User: Which surface does this nanobody cover on its target, a LexA repressor DNA-binding domain-containing protein from unclassified Candidatus Saccharibacteria?

Target: MNASPQNPRATKKQHELLSFIDGFIKGNGYGPSYREVMRALEYKSVSTVAAHINSLIAKGYLEKTDTSARSLRMAHMPESEQPHSAWLRQALRQKRTTLRTVDTATSREQVAAIDTVARLFDITL

Starting nanobody: EVQLVESGGGVVQPGGSLRLSCVASRIDISDRIMAWYRQTPGNQRDWLATISRRGSTIYADSVKGRFTVSRDNAKNTVYLQMNSLRPEDTALYYCRDLKGSYWGQGTLVTVSS

Predicted starting complex, target first:
């Protein structure tokens, strides 16, 4: 969802379609076939998928680089994700939670070390 | 606000199995298409699988045959069963309502010998 001022908005259906295509490309390195889209998003036919895809291309959200089934690409990148700091915070949270289920002198020292690392990097656990 | 809470992550040896859960609140997942993603350090989130409202599934090539997504709408929960885990499956795992732009905190899976 784009929060900045804009006229064209993706409908809820189109947002689902864009999210699926974006994810599929990031996970596989190539675009989904229309049959894969139809199955994943429960469209009635490949023709319906094509119509929605063509609409999103016309709106500037998608592009095709050629006639290949696998050539769909995002024209507008999704918002930036929080890759490094979010990963570290979640890793530290999970380890701290696991260690707290074991109440030993060693596990308490390890929790304190995790809390110290979090403070050094300004991470809220 | 909408919350998706992932759980079930942990440390497992290669070849092992884990089952992740994603419990939703403030939405009813029965009319939602849900997905699982994972993220390794320094990389963007990678899509893994999508499950439709009626239970149709599609998987990324890297996890086909090893991972199974399922849903229990009565519990407002989506699951990811991970079998034959490999060290490259080590990642932070997220679930998502495909309409949503919100990412939860995720659950960490570590596969190490």
């Amino acid at each position: 969802m784009n929060a900045s001022p804009q006229n064209p908005r993706a409908t809820k259906k189109q947002h689902e379609l864009l999210s699926f295509i974006d994810g599929f490309i990031k996970g596989n390195g190539y675009g989904p076939s229309y049959r894969e889209v139809m199955r994943a998003l429960e469209y009635k036919s490949v023709s319906t998928v094509a119509a929605h895809i063509n609409s999103l291309i016309a709106k500037g959200y998608l592009e095709k680089t050629d006639t290949s089934a696998r050539s769909l690409r995002m024209a507008h990148m999704p918002e930036s994700e929080q890759p490094h700091s979010a990963w570290l915070r979640q890793a530290l949270r999970q380890k701290r939670t696991t260690l707290r289920t074991v109440d030993t002198a060693t596990s308490r020292e390890q929790v304190a070390a995790i809390d110290t690392v979090a403070r050094l990097f300004d991470i809220t656990l | 606000e909408v919350q998706l809470v992932e759980s079930g992550g942990g440390v497992v040896q290669p070849g092992g199995s884990l089952r992740l859960s994603c419990v939703a609140s403030r939405i009813d997942i029965s009319d939602r298409i849900m997905a699982w993603y994972r993220q390794t350090p320094g990389n963007q989130r990678d899509w893994l699988a999508t499950i439709s409202r009626r239970g149709s599934t599609i998987y990324a090539d890297s996890v086909k045959g090893r991972f199974t997504v399922s849903r229990d709408n009565a519990k407002n929960t989506v699951y990811l069963q991970m079998n034959s885990l490999r060290p490259e499956d080590t990642a932070l795992y997220y679930c998502r309502d495909l309409k949503g732009s919100y990412w939860g905190q995720g659950t960490l899976v570590t596969v190490s010998s």

Reply: It covers a mostly helical face, including the target's hydrophobic F20, F24 and L41 and charged K12, E16, R39 and E42, while its framework reaches toward target W87. All structures and binding effects here are computed, not measured. Numbering runs sequentially along each chain, without an antibody scheme.

User: Each variant is built on and compared with the best design so far. What about the binder substitutions R53->W and K99->Y?

Reply: In CDR2, R53 forms salt bridges with target E16 and E42; in CDR3, K99 touches target K12, H15 and E16. Computed binding goes down sharply, and no reliable pose emerges. Trading positive charges for bulky rings may suit this acidic patch poorly.

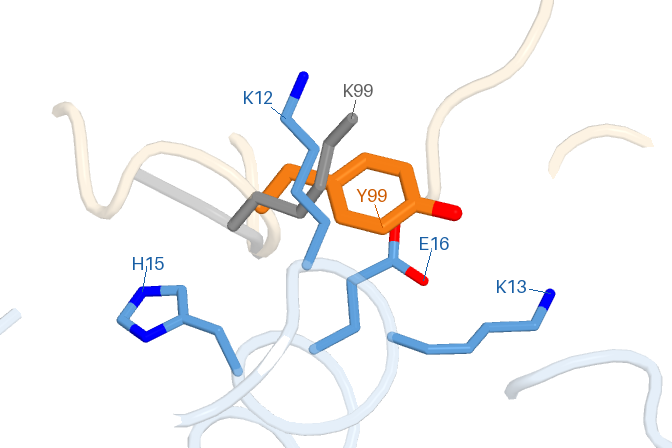
K99->Y overlaid on the earlier pose near target K12, H15 and E16, with the old side chain gray, the new orange and target residues blue. These views use one predicted model apiece and draw its polar contacts as dashes; the description keeps to bonds found in a majority of the models.

User: What do G55->R and G100->H do?

Reply: G55 has no lasting contact, and G100 grazes target H15. The pair is predicted to be tolerated, without gain, so the starting design stays. R55 finds no partner and H100 only brushes target K12 and H15, suggesting both are peripheral.

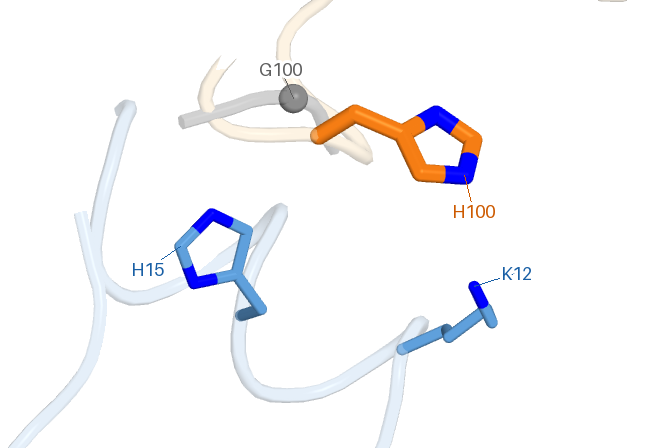
G100->H near target K12 and H15.

User: And K99->L with S101->N?

Reply: K99 lies against target K12 and E16, while S101 has no steady partner. This variant comes out ahead in the prediction and becomes the best design so far. The pose shifts: L99 keeps those contacts, and N101 skims target H84, A86 and W87. Leucine may pack there without repelling target K12, though either substitution could be responsible.

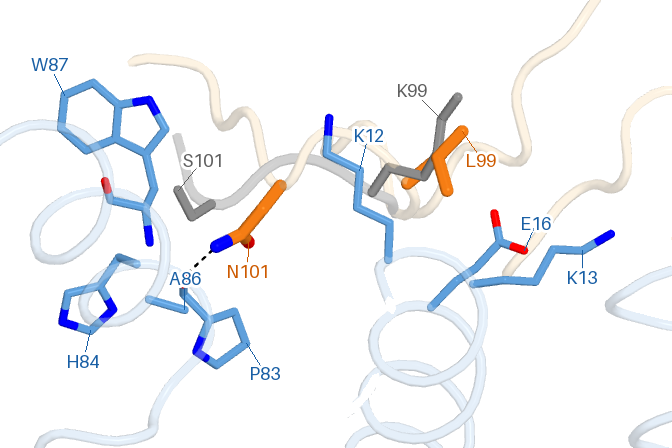
K99->L and S101->N, with the old binder overlaid on the new pose, near target K12, E16 and W87.

User: How about G55->M and Y59->S in CDR2?

Reply: G55 remains free, and Y59 just reaches target N28. The pair is expected to hurt and is dropped. Neither new residue holds a contact, and the binder moves, losing some packing on target F20, F24 and G27. The tyrosine may help position it.

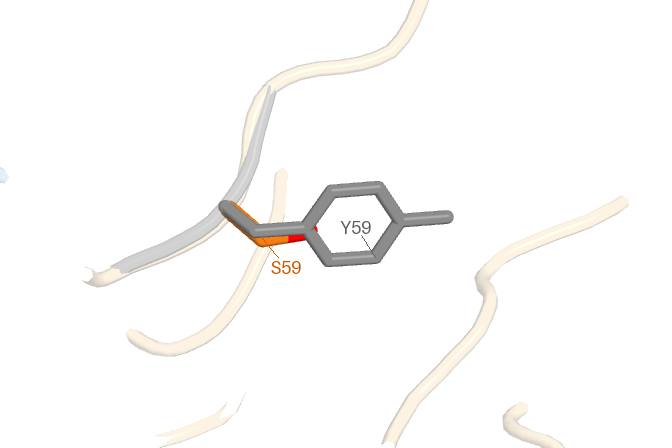
Y59->S, with the old binder overlaid on the new pose and no target residue close enough to draw.

User: What happens with S52->F and L98->D?

Reply: S52 hydrogen-bonds to target E42, and L98 rests on target E16. The combination is predicted to be severely damaging and yields no dependable pose. Phenylalanine cannot make that side-chain bond, and aspartate probably repels the glutamate.

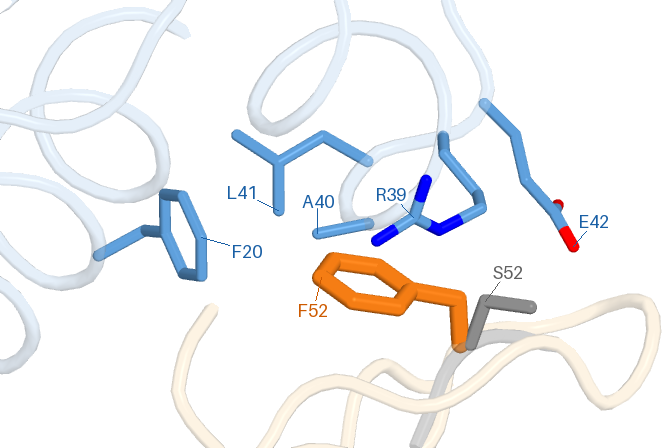
S52->F overlaid on the earlier pose near target A40, L41 and E42.

User: And R54->Y with R96->I?

Reply: R54 meets target E42 through packing and a backbone hydrogen bond; R96, in CDR3, hydrogen-bonds to target S19. The variant comes out far behind in the prediction, its placement uncertain. Losing the bond to S19 or fitting a ring beside E42 could be the cost.

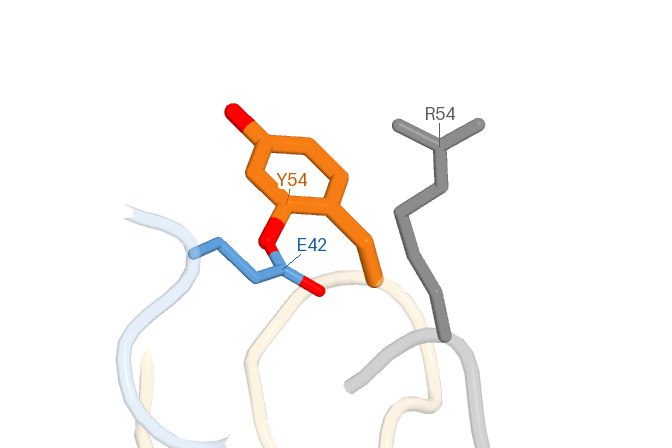
R54->Y beside target E42.

User: What about I33->V and I58->T?

Reply: I33, in CDR1, touches target L41; I58, in CDR2, covers target F20, F24 and E36. Computed binding is about unchanged, and the pair is not kept. V33 reaches target E16 and L41, while T58 retains both phenylalanines, perhaps preserving enough packing.

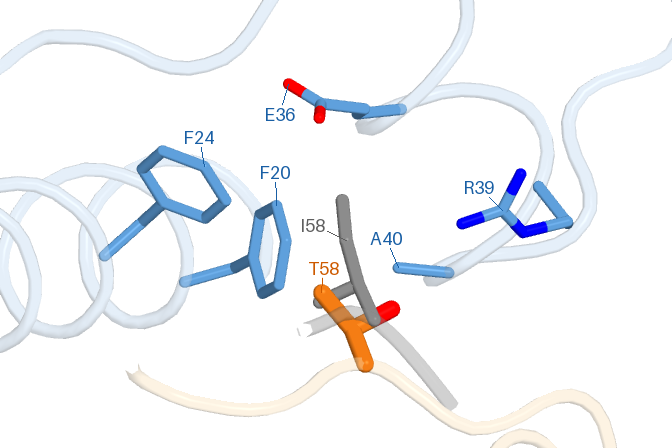
I58->T near target F20, F24 and E36.

User: What does I33->T do alone?

Reply: I33 sits against target L41. The substitution is predicted to be advantageous, giving a new best design so far. T33 keeps that contact as the pose shifts, and binder R45 reaches target P83, though R53 and R54 lose bonds to target E42. The contacts do not clearly explain the gain.

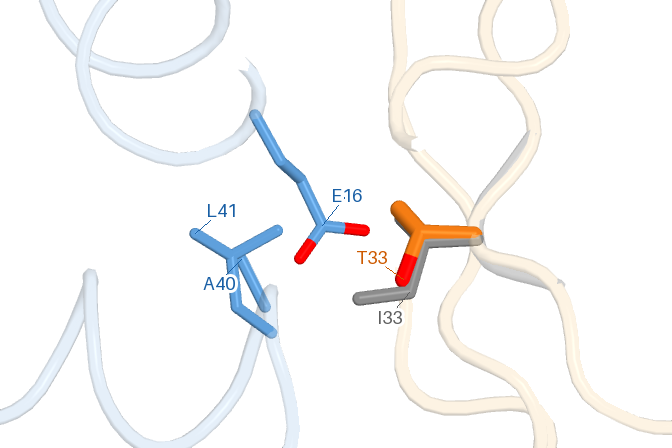
I33->T, with the old binder overlaid on the new pose, near target E16, A40 and L41.

User: How do I58->L and L99->K fare?

Reply: I58 now touches target F24, E36 and A40, and L99 touches target K12, K13 and E16. Together they are expected to hurt badly, with no trustworthy pose. Lysine restores a positive charge beside the target's lysines, but the starting design accommodates it, so leucine's different branching at 58 may matter too.

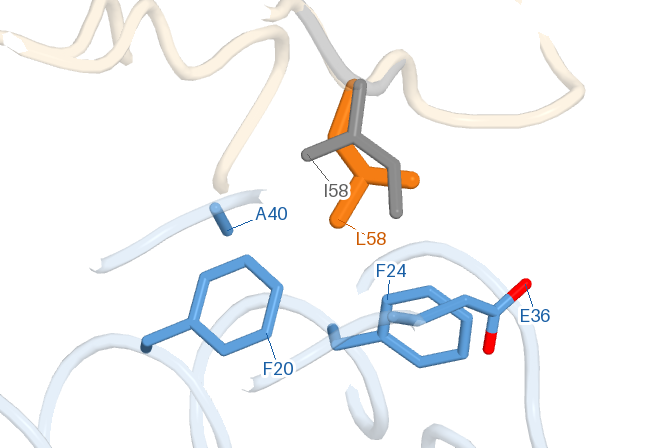
I58->L overlaid on the earlier pose near target F20, F24 and A40.

User: And L98->G by itself?

Reply: L98 leans on target E16. Computed binding goes down steeply, and the prediction settles on no clear pose. Glycine removes the packing side chain and may also loosen CDR3.

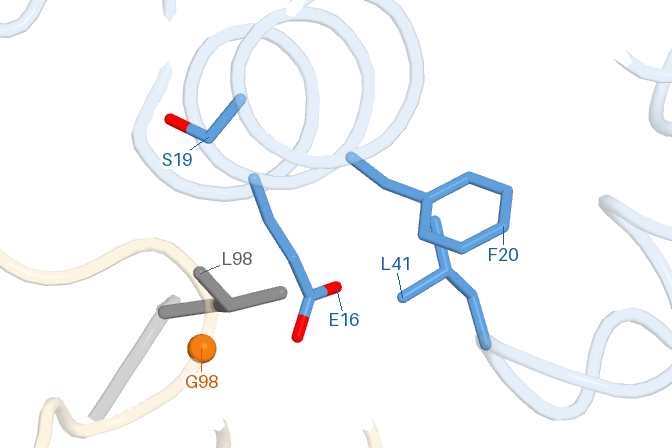
L98->G overlaid on the earlier pose near target E16, S19 and F20.

User: What about R54->S with S56->N?

Reply: R54 forms a salt bridge with target E42, and S56 touches target R39. The pair is expected to help and joins the best design so far. S54 hydrogen-bonds to target E42, N56 bonds to the backbone of target R39, and binder R53 regains its salt bridge with E42. Short polar side chains seem to fit this edge.

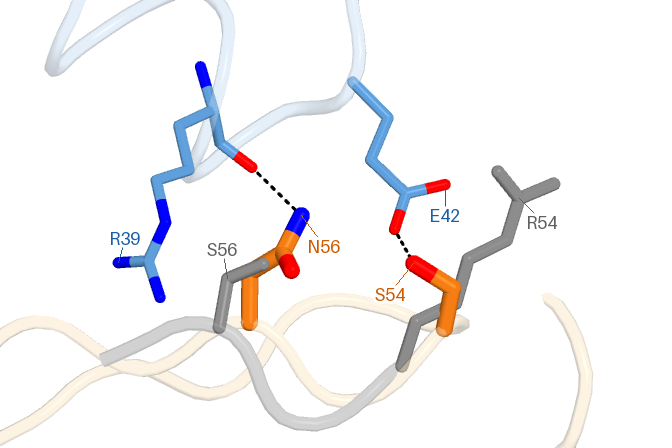
R54->S and S56->N beside target R39 and E42.

User: And S54->R with I58->V?

Reply: S54 hydrogen-bonds to target E42, while I58 spans target F20, F24 and A40. This variant comes out behind in the prediction. R54 keeps the backbone bond but lacks serine's additional one, and the shorter V58 loses target F20; either loss could contribute.

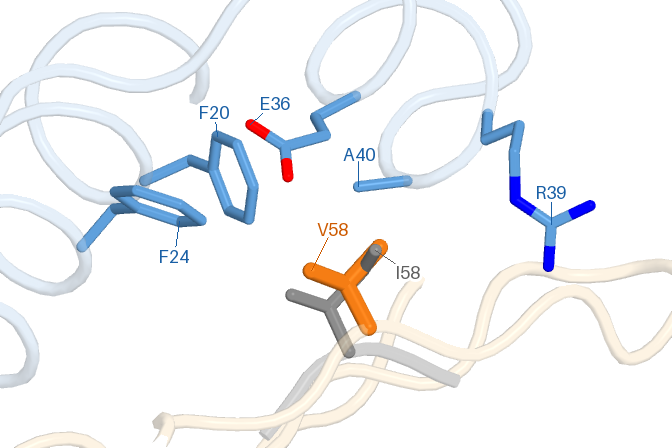
I58->V near target F20, F24 and A40.

User: What do R53->Y and N56->R do?

Reply: R53 pairs with target E42, although it lies near the like-charged target K13; N56 bonds to the backbone of target R39. The prediction finds the pair very damaging and cannot place the binder confidently. Tyrosine forfeits the salt bridge, and R56 may repel target R39.

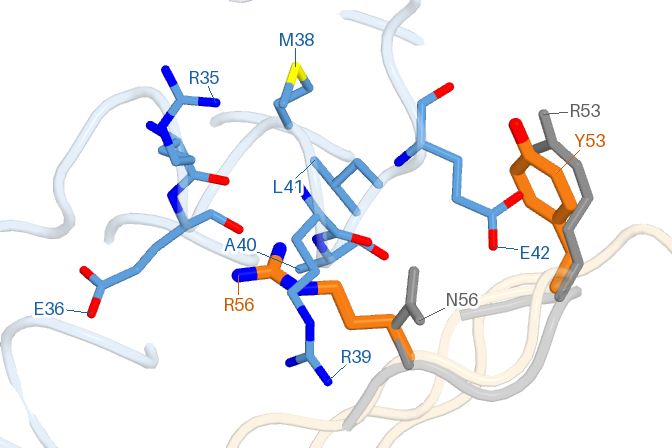
R53->Y and N56->R overlaid on the earlier pose near target R39 and E42.

User: How about S52->N and I58->L?

Reply: S52 bonds to target E42, and I58 lies across target F20, F24 and A40. Computed binding goes down a long way, leaving the pose unresolved. Asparagine may be too large at 52, or leucine the wrong shape at 58.

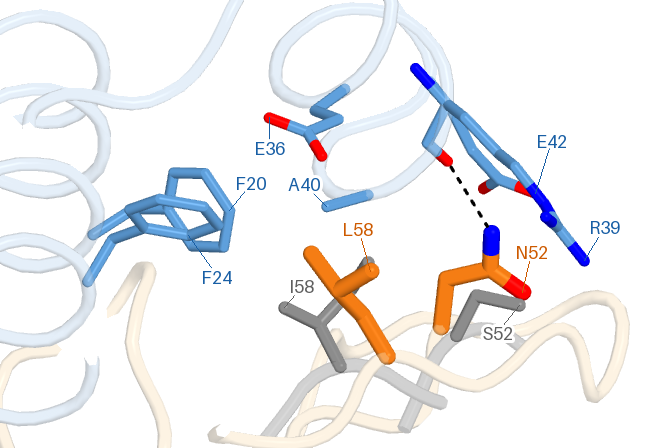
S52->N and I58->L near target F20, F24 and E42.

User: And T33->S with N101->S?

Reply: T33 touches target L41, and N101 now touches target H15. The pair is predicted to be damaging. S33 bonds to the backbone of target A40 but loses L41, while S101 only grazes target S19. Reduced packing is a plausible cause.

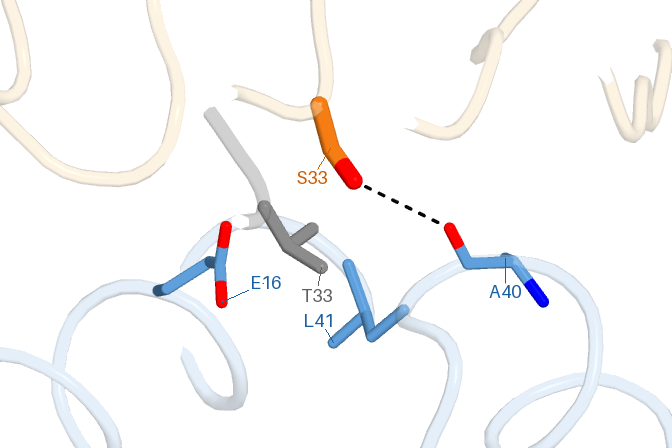
T33->S near target A40 and L41.

User: What happens with S54->T and I58->F?

Reply: S54 bonds to target E42, and I58 contacts target F20, F24 and A40. Computed binding goes up, making this the best design so far. T54 keeps the hydrogen bonds and adds packing, while F58 spreads over target F20, E36, R39 and A40. Binder T33 also bonds to the backbone of target A40. Fuller packing at either position may outweigh losses such as the salt bridge from binder R53.

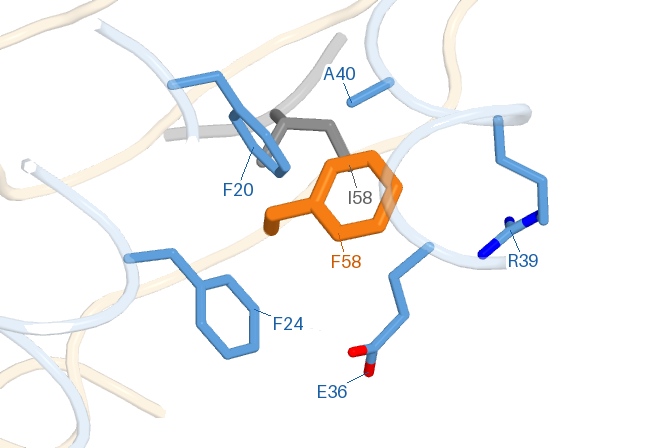
I58->F near target F20, E36, R39 and A40.

User: What about S52->Y and F58->L?

Reply: S52 nestles against target A40 and E42, bonding to the latter; F58 covers target F20, E36, R39 and A40. The variant is expected to hurt greatly, and no convincing pose remains. Tyrosine probably crowds serine's site, while leucine offers less surface than the ring.

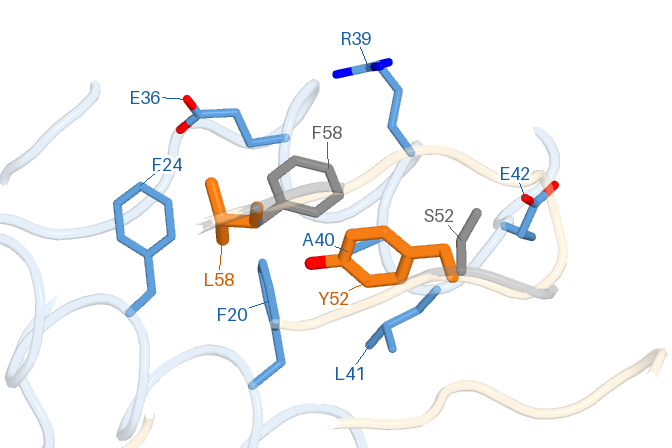
S52->Y and F58->L overlaid on the earlier pose near target F20, A40 and E42.

User: And T33->I with F58->V?

Reply: T33 touches target L41 and bonds to the backbone of target A40, beside F58's patch around target F20 and R39. The pair comes out far behind in the prediction. In a shifted pose, I33 keeps L41 without the hydrogen bond, and V58 reaches only target F24 and A40. Both losses probably weigh on it.

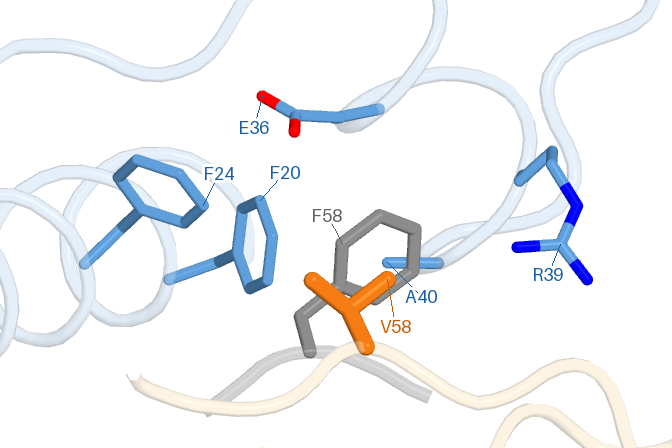
F58->V near target F20, F24 and A40.

User: How do T54->R and L98->F fare?

Reply: T54 packs and hydrogen-bonds with target E42, and L98 touches target E16 and F20. Computed binding goes down, so neither is kept. R54 trades a hydrogen bond for a salt bridge, and F98 adds target S19. The contacts leave the decline unexplained, though larger side chains may fit less comfortably.

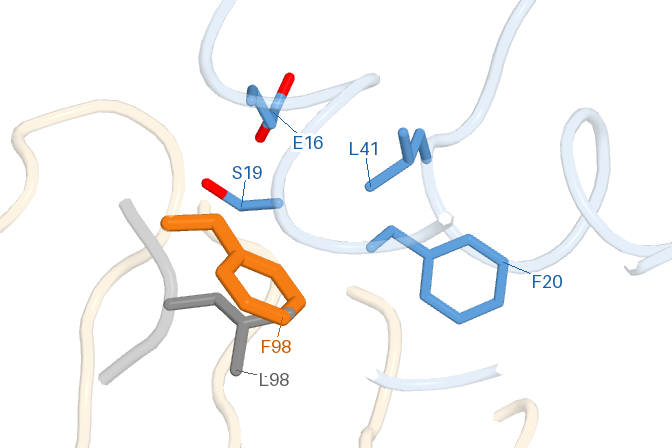
L98->F near target E16, S19 and F20.

User: Which design is best overall?

Reply: The one carrying I33->T, R54->T, S56->N, I58->F, K99->L and S101->N. It comes out far ahead of the start in the prediction, with a confidently modelled interface.

Final nanobody: EVQLVESGGGVVQPGGSLRLSCVASRIDISDRTMAWYRQTPGNQRDWLATISRTGNTFYADSVKGRFTVSRDNAKNTVYLQMNSLRPEDTALYYCRDLLGNYWGQGTLVTVSS

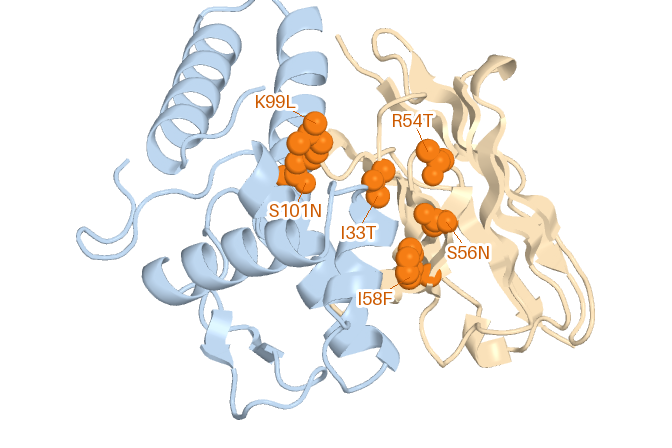
The final complex, with the target pale blue, the binder pale orange and side chains differing from the start as orange spheres.

User: What does this target want from a binder?

Reply: The predictions favor hydrophobic packing bordered by short polar side chains. On the binder, that means phenylalanine at 58 over target F20 and A40, leucines at 98 and 99 around target E16, and framework W47 against target F24. Threonine suits 33, beside target L41. Serine at 52 and serine or threonine at 54 hydrogen-bond to target E42, while asparagine at 56 engages target R39. Binder R53 and R96 appear worth keeping, whereas 55 and 100 seem peripheral.

The predictions disfavor glycine at 98 and variants with larger residues at 52, aromatics at 53 or 54, leucine or valine at 58, or like charges facing target E16 and R39. Only I33->T and L98->G are tested alone, so the other preferences are inferences.